Interviewer: The target is the hydrogenase expression/formation protein from Helicobacter suis.

Target sequence: MCLAIPSKVIALKDNVAILETMGVQREASLDLMEEEVKVGDFVLLHIGFVVSKIDTADALESLKLYAQMIANMGDDA

Starting nanobody, numbered sequentially: QVQLVESGGGLVQAGGSLRLSCGASGTSIEDYLLGWYRQASGKQRELVASILDPVYIRYADSVKGRFTISRDNAKNTVYLQMNSLKPEDTAVYYCKASINEYGTLYEYWGQGTQVTVSS

Predicted structure:
């Protein structure tokens, strides 16, 4: 799967975002971002740093695909 | 421990050029987000430029086309080439290095170097 997993911005402090990805929180610098980032936005990371903002609909579709992929990986007997 | 030391600041005439260097010790800067910030008297510190490996580079609108950030991983150094300098570029310039380790962001700052641009 070549799709990046989007992270949701749940809080902002200075130029640092608190992100949530599939239930896990992490900190990430926004120093590469020219576009304003707001709580509720979805972003993509490179080695733990925010590199782009992604449209909410695209982000939700990507997360649905990853959740489906994970469910399929655990679906053996 | 990570340490950052800026150099290359000074007094320059408007239209002139300066090159700032930031030498890092205590770590390799390869996986670090590197940047330059500046703070003019009475103002908030602002981002000037940032770089994460060769493809992720950002500049403040006020310096685009005039300033260039670069890095030399072999020398463990990040540079800021400042051309066409203006009096409004006068500030203390700070080097910043950031790394994310297992979801925790670690940030390190230099002590700063003064750049003064006279008209």
């Amino acid at each position: 799967m070549c799709l990046a997993i989007p992270s949701k911005v749940i809080a902002l402090k200075d130029n640092v975002a608190i992100l949530e990805t599939m239930g896990v929180q992490r900190e990430a610098s926004l120093d590469l971002m020219e576009e304003e980032v707001k709580v509720g936005d979805f972003v993509l990371l490179h080695i733990g740093f925010v590199v782009s903002k992604i449209d909410t609909a695209d982000a939700l579709e990507s997360l649905k695909l990853y959740a489906q992929m994970i469910a399929n990986m655990g679906d053996d007997a | 421990q990570v340490q950052l030391v800026e150099s290359g600041g000074g007094l320059v005439q408007a239209g002139g050029s300066l090159r700032l260097s930031c030498g890092a010790s205590g770590t390799s800067i390869e996986d670090y987000l590197l940047g330059w910030y500046r703070q003019a008297s009475g103002k908030q510190r602002e981002l000037v430029a940032s770089i994460l490996d060769p493809v992720y580079i950002r500049y403040a609108d006020s310096v685009k086309g005039r300033f260039t950030i670069s890095r030399d991983n072999a020398k463990n150094t990040v540079y800021l080439q400042m051309n066409s300098l203006k009096p409004e570029d006068t500030a203390v310039y700070y080097c910043k290095a950031s790394i994310n380790e297992y979801g925790t962001l670690y940030e390190y700052w230099g002590q700063g170097t003064q750049v003064t641009v006279s008209s």

All structures and outcomes here are computed predictions, untested by experiment.

Would L52F change how the nanobody binds?

Designer: Yes, it is predicted to bind far more weakly. The leucine, in CDR2, nestles among target L32, H46, I47 and F49, and with phenylalanine no reliable binding arrangement emerges. The ring is probably too bulky for this hydrophobic site. The starting design remains our template.

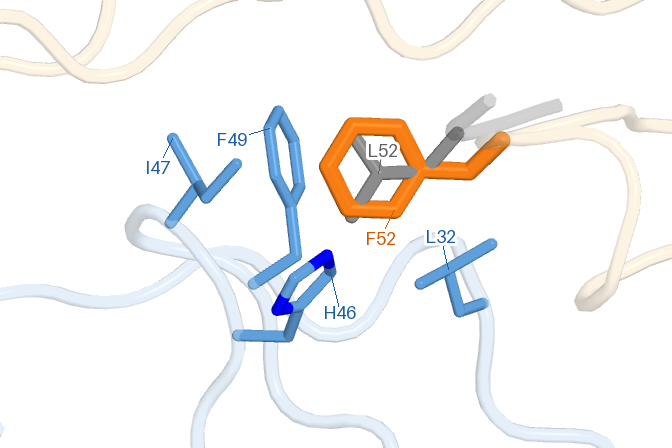
L52F beside target L32, H46, I47 and F49, with the old side chain gray, the new orange and the target's residues blue. Throughout, dashed lines are the polar contacts of just the one model drawn; only those that persist from model to model count as bonds in the text.

Interviewer: Would Y56H improve on the template?

Designer: Yes, it is a predicted improvement. Both rings at this CDR2 position lie against target L32, H46 and V51, so the contacts don't explain the gain, though the smaller histidine may fit more easily. Y56H joins the template.

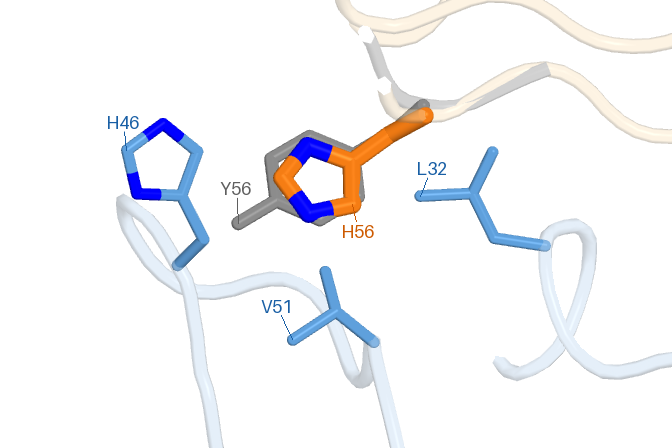
Y56H with target L32, H46 and V51.

Interviewer: Is the nanobody a worse binder after S98P?

Designer: Yes, far worse in the prediction. This CDR3 serine touches target F49, and with proline the complex becomes uncertain. Proline restricts the backbone and removes its amide hydrogen, which may distort the loop.

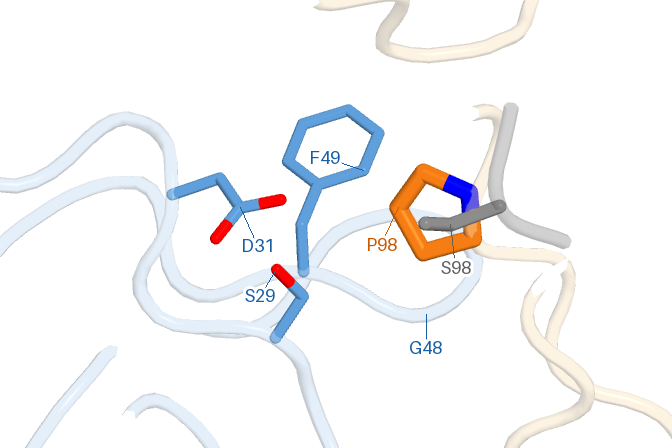
S98P with target S29, D31, G48 and F49.

Interviewer: Summarise what S50E does to binding.

Designer: Predicted binding is greatly reduced. The CDR2 serine hydrogen-bonds to the backbone of target D31, whereas the glutamate variant has no convincing fit. A longer, negative side chain probably crowds and repels that aspartate.

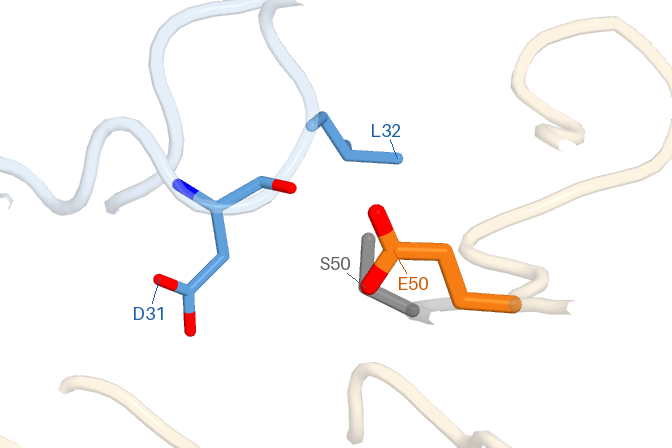
S50E with target D31 and L32.

Interviewer: Pick the word for E107Y: stronger or weaker?

Designer: Neither; the predictions are about equal. The CDR3 glutamate only grazes target V16, and tyrosine makes no lasting contact, suggesting a peripheral position. The template stays.

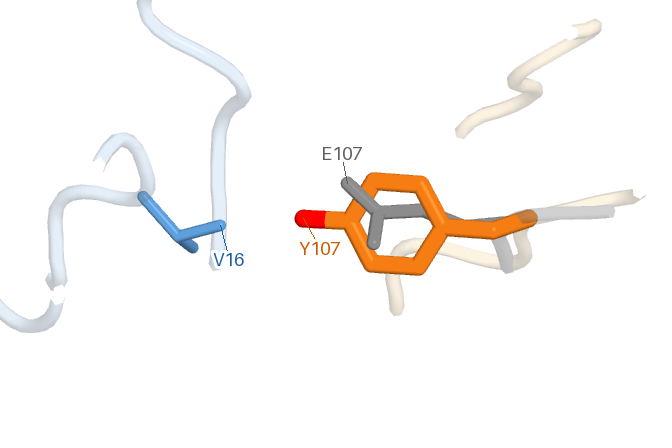
E107Y with target V16.

Interviewer: Would L105A bind any differently from the template?

Designer: Yes, much weaker binding is expected. This CDR3 leucine rests on target V16, E27 and S29, and its backbone hydrogen-bonds to that E27. Alanine could offer the same bond, so its failure to settle on the target probably reflects lost side-chain packing.

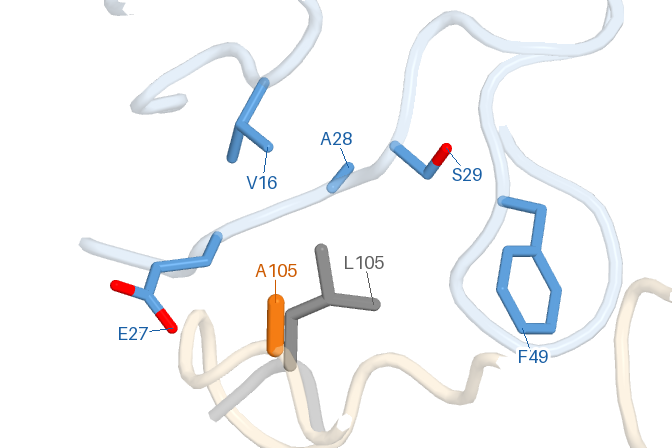
L105A laid onto the template's pose, with target V16, E27, S29 and F49.

Interviewer: Would switching to D53E improve our hit?

Designer: No, it is a large predicted setback. The CDR2 aspartate hydrogen-bonds to target H46, and glutamate leaves the placement unresolved. The charge is unchanged, so the extra length seems to be the problem.

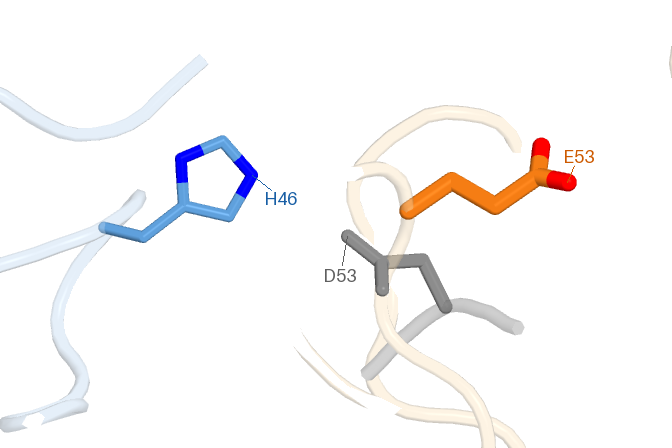
D53E with target H46.

Interviewer: Does L33A/I57F/S98M bind worse than the template?

Designer: Yes, the prediction is far worse, with no dependable complex. In the template, L33 of CDR1 meets target L32 and F49, binder I57 brushes target L32, and binder S98 touches target F49. Alanine may leave a cavity, but these swaps cannot be judged separately.

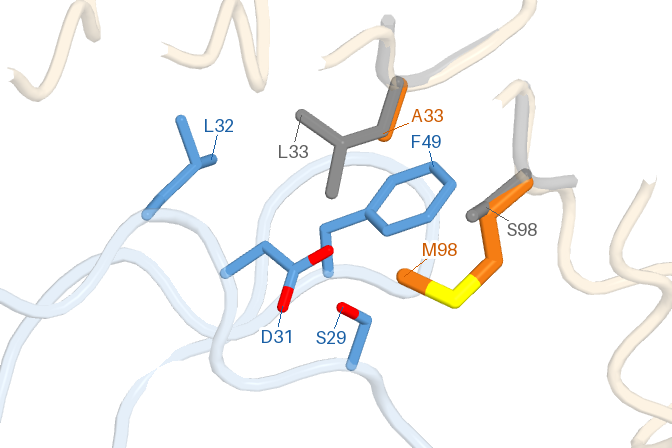
L33A and S98M laid onto the template's pose, with target S29, D31, L32 and F49.

Interviewer: Sum up the effect of L33Y/H56S/R58G.

Designer: Modelled binding drops sharply, and the orientation becomes unclear. All three original residues touch target L32, and binder R58 also hydrogen-bonds to the backbone of target D31 and M33. Crowding by tyrosine or the shortening of the other two could be responsible.

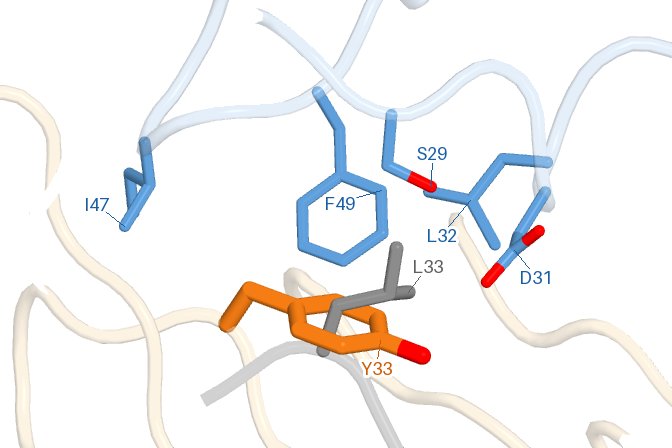
L33Y with target D31, L32, I47 and F49.

Interviewer: Stronger or weaker for L33I/D53Y/L105R?

Designer: Far weaker, as computed, with no trustworthy placement. The swaps alter the packing on target L32 and F49, replace the partner of target H46, and bring a long, charged side chain near target V16. Any of them could contribute.

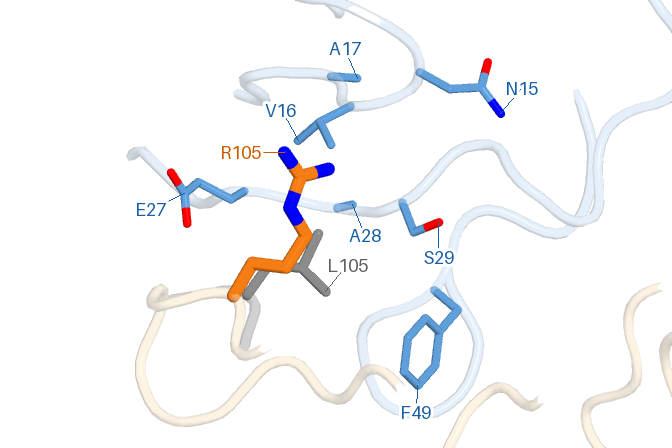
L105R laid onto the template's pose, with target V16, E27, S29 and F49.

Interviewer: Would D53Y alone make a difference?

Designer: Yes, predicted binding is far weaker, and no clear complex forms. Tyrosine presumably cannot reproduce the bond to target H46. Together with D53E, this suggests the site needs aspartate's short reach.

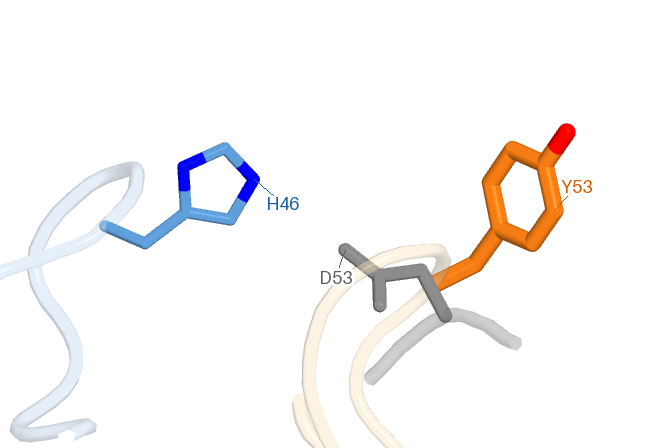
D53Y laid onto the template's pose, with target H46.

Interviewer: Would G103N be an improvement?

Designer: No, it is predicted to be a lateral change. Asparagine keeps this CDR3 position's backbone-to-backbone hydrogen bond with target E27 and adds contact with target Q25 and R26. The extra contact brings no evident benefit, so glycine stays.

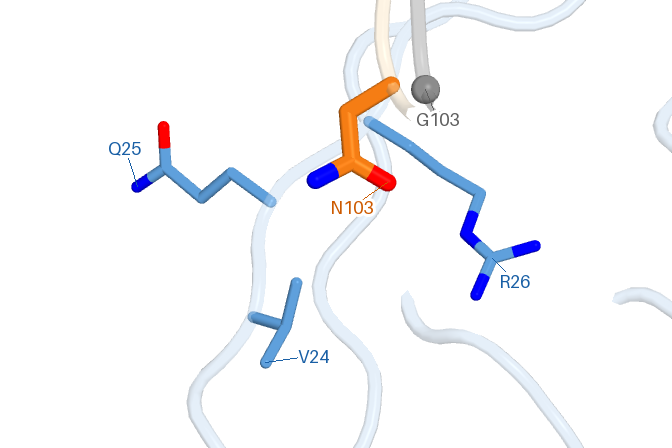
G103N with target V24, Q25 and R26.

Interviewer: Is binding worse after K96M?

Designer: Yes, it is expected to be much worse. The CDR3 lysine forms a salt bridge with target D31, and the methionine variant finds no secure position. Methionine is similar in size but neutral, which points to the lost charge.

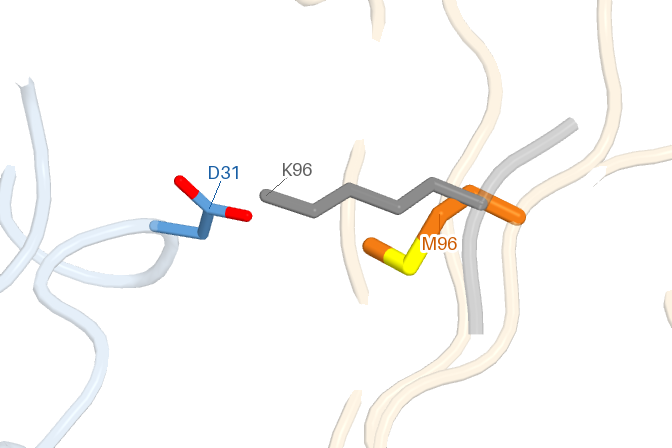
K96M with target D31.

Interviewer: Summarise the consequence of L33W/L52F/G103P.

Designer: Greatly reduced binding is predicted, without a well-defined complex. Two leucines touching target L32 and F49 become bulky rings, and proline may disturb the backbone bond to target E27. L52F is damaging alone, so the others' share is unknown.

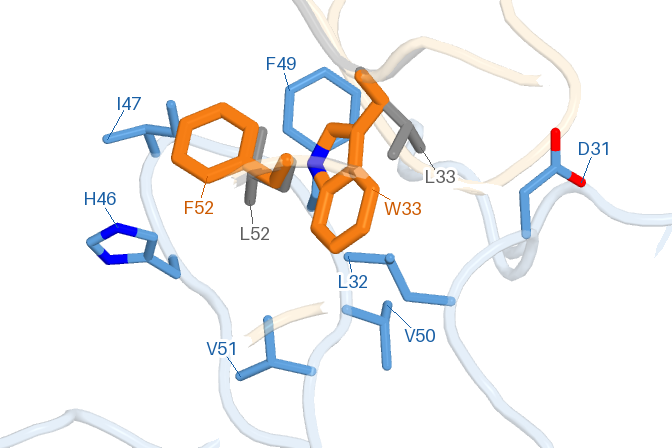
L52F and L33W laid onto the template's pose, with target L32, H46, I47 and F49.

Interviewer: Which word fits S50T: stronger or weaker?

Designer: Stronger, by prediction. Serine's hydrogen bond to the backbone of target D31 gives way to threonine's contact with target L32. The added methyl may fill a little space without glutamate's length or charge. S50T joins Y56H in the template.

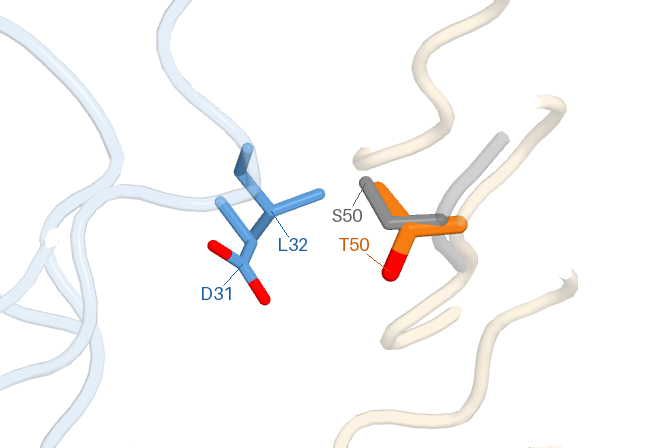
S50T with target D31 and L32.

Interviewer: Would the nanobody bind differently with E30I/D31N/S98D?

Designer: No, predicted binding is essentially the same. In CDR1, position 30 has no persistent contact either way, and position 31 keeps touching target I47. Binder D98 retains serine's contact with target F49 but sits near the like-charged target D31. Small effects might cancel, and the template is unchanged.

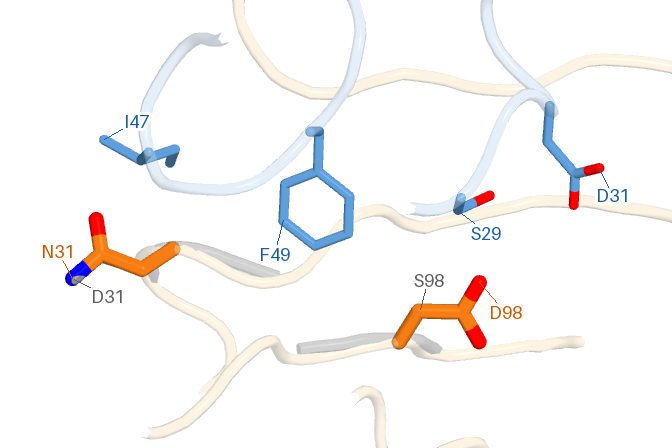
Binder swaps S98D and D31N with target S29, D31, I47 and F49.

Interviewer: Would S98D/I99Y/E107Q improve our hit?

Designer: Yes, an improvement is predicted. Binder D98 again touches target F49 near target D31, while binder positions 99 and 107 still only skim target F49 and V16, respectively. Elsewhere, binder Y37 gains packing against target D31, and binder T50 leaves target L32 to touch target D31 and hydrogen-bond to its backbone. The benefit may therefore be indirect. All three swaps enter the template.

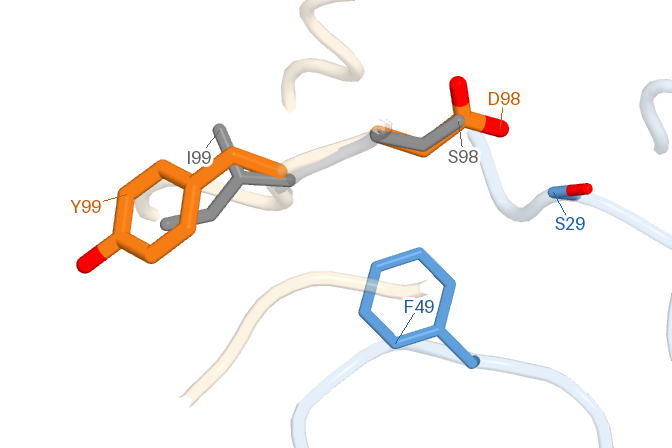
S98D and I99Y with target S29 and F49.

Interviewer: Is it a worse binder after the reversal D98S?

Designer: No, it is modelled as about the same. Serine keeps the contact with target F49 and removes the like-charge pairing with target D31. The preceding gain therefore probably comes from I99Y, E107Q or both. The template keeps D98.

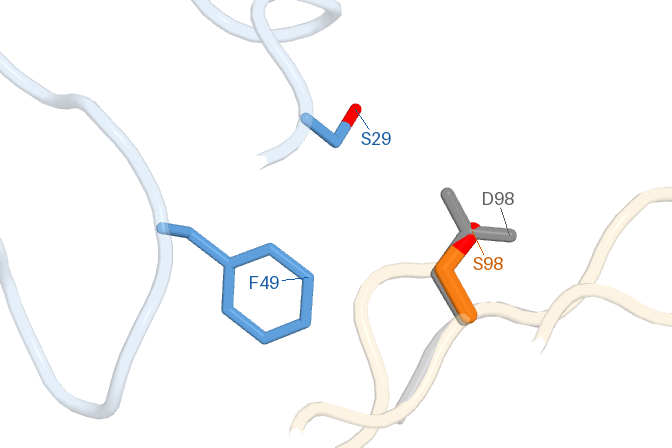
D98S with target S29 and F49.

Interviewer: Sum up R58K.

Designer: Predicted binding is reduced. Lysine still lies along target L32, M33 and E34 and bonds to the M33 backbone, but loses arginine's bond to the backbone of target D31. Binder Y37 and L47 lose their packing on that aspartate, T50 loses its bond to it, and binder D61 nears the like-charged target E34. Arginine's forked head seems to bridge two backbone sites where lysine reaches one, so R58 stays.

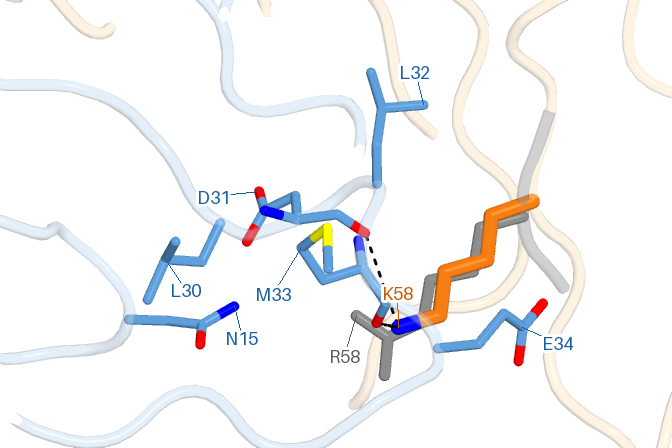
R58K with target D31, L32, M33 and E34.

Interviewer: Which design is best overall?

Designer: The one carrying S50T/Y56H/S98D/I99Y/E107Q. It is predicted to bind far better than the start, with a confidently modelled interface.

Final sequence: QVQLVESGGGLVQAGGSLRLSCGASGTSIEDYLLGWYRQASGKQRELVATILDPVHIRYADSVKGRFTISRDNAKNTVYLQMNSLKPEDTAVYYCKADYNEYGTLYQYWGQGTQVTVSS

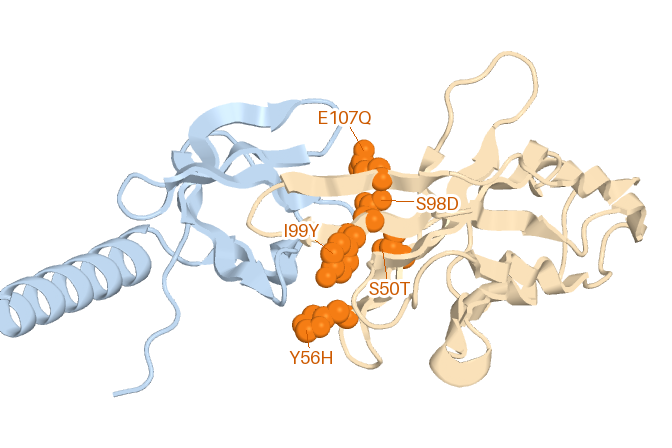
The final complex, with the target pale blue, the binder pale orange and side chains that differ from the start as orange spheres.

Interviewer: What does this target want from a binder?

Designer: The predictions favor closely fitting side chains on its hydrophobic surface. Binder L33 and L52 cover target L32 and F49, binder L105 covers target V16, and histidine outdoes tyrosine at binder position 56.

They also favor precise polar partners. Target D31 takes a positive charge from binder K96 and hydrogen bonds from binder Y37, T50 and R58, while target H46 pairs with the short aspartate at binder position 53. CDR3 hydrogen-bonds to target E27, and binder K64 forms a salt bridge with target E34, though neither K64 nor Y37 is varied here.

On the binder, they argue against phenylalanine at 52, glutamate at 50, longer residues at 53, lysine at 58, losing the charge at 96, proline at 98 and trimming 105. There is more latitude at 99 and 107, for asparagine at 103, and for serine or aspartate at 98.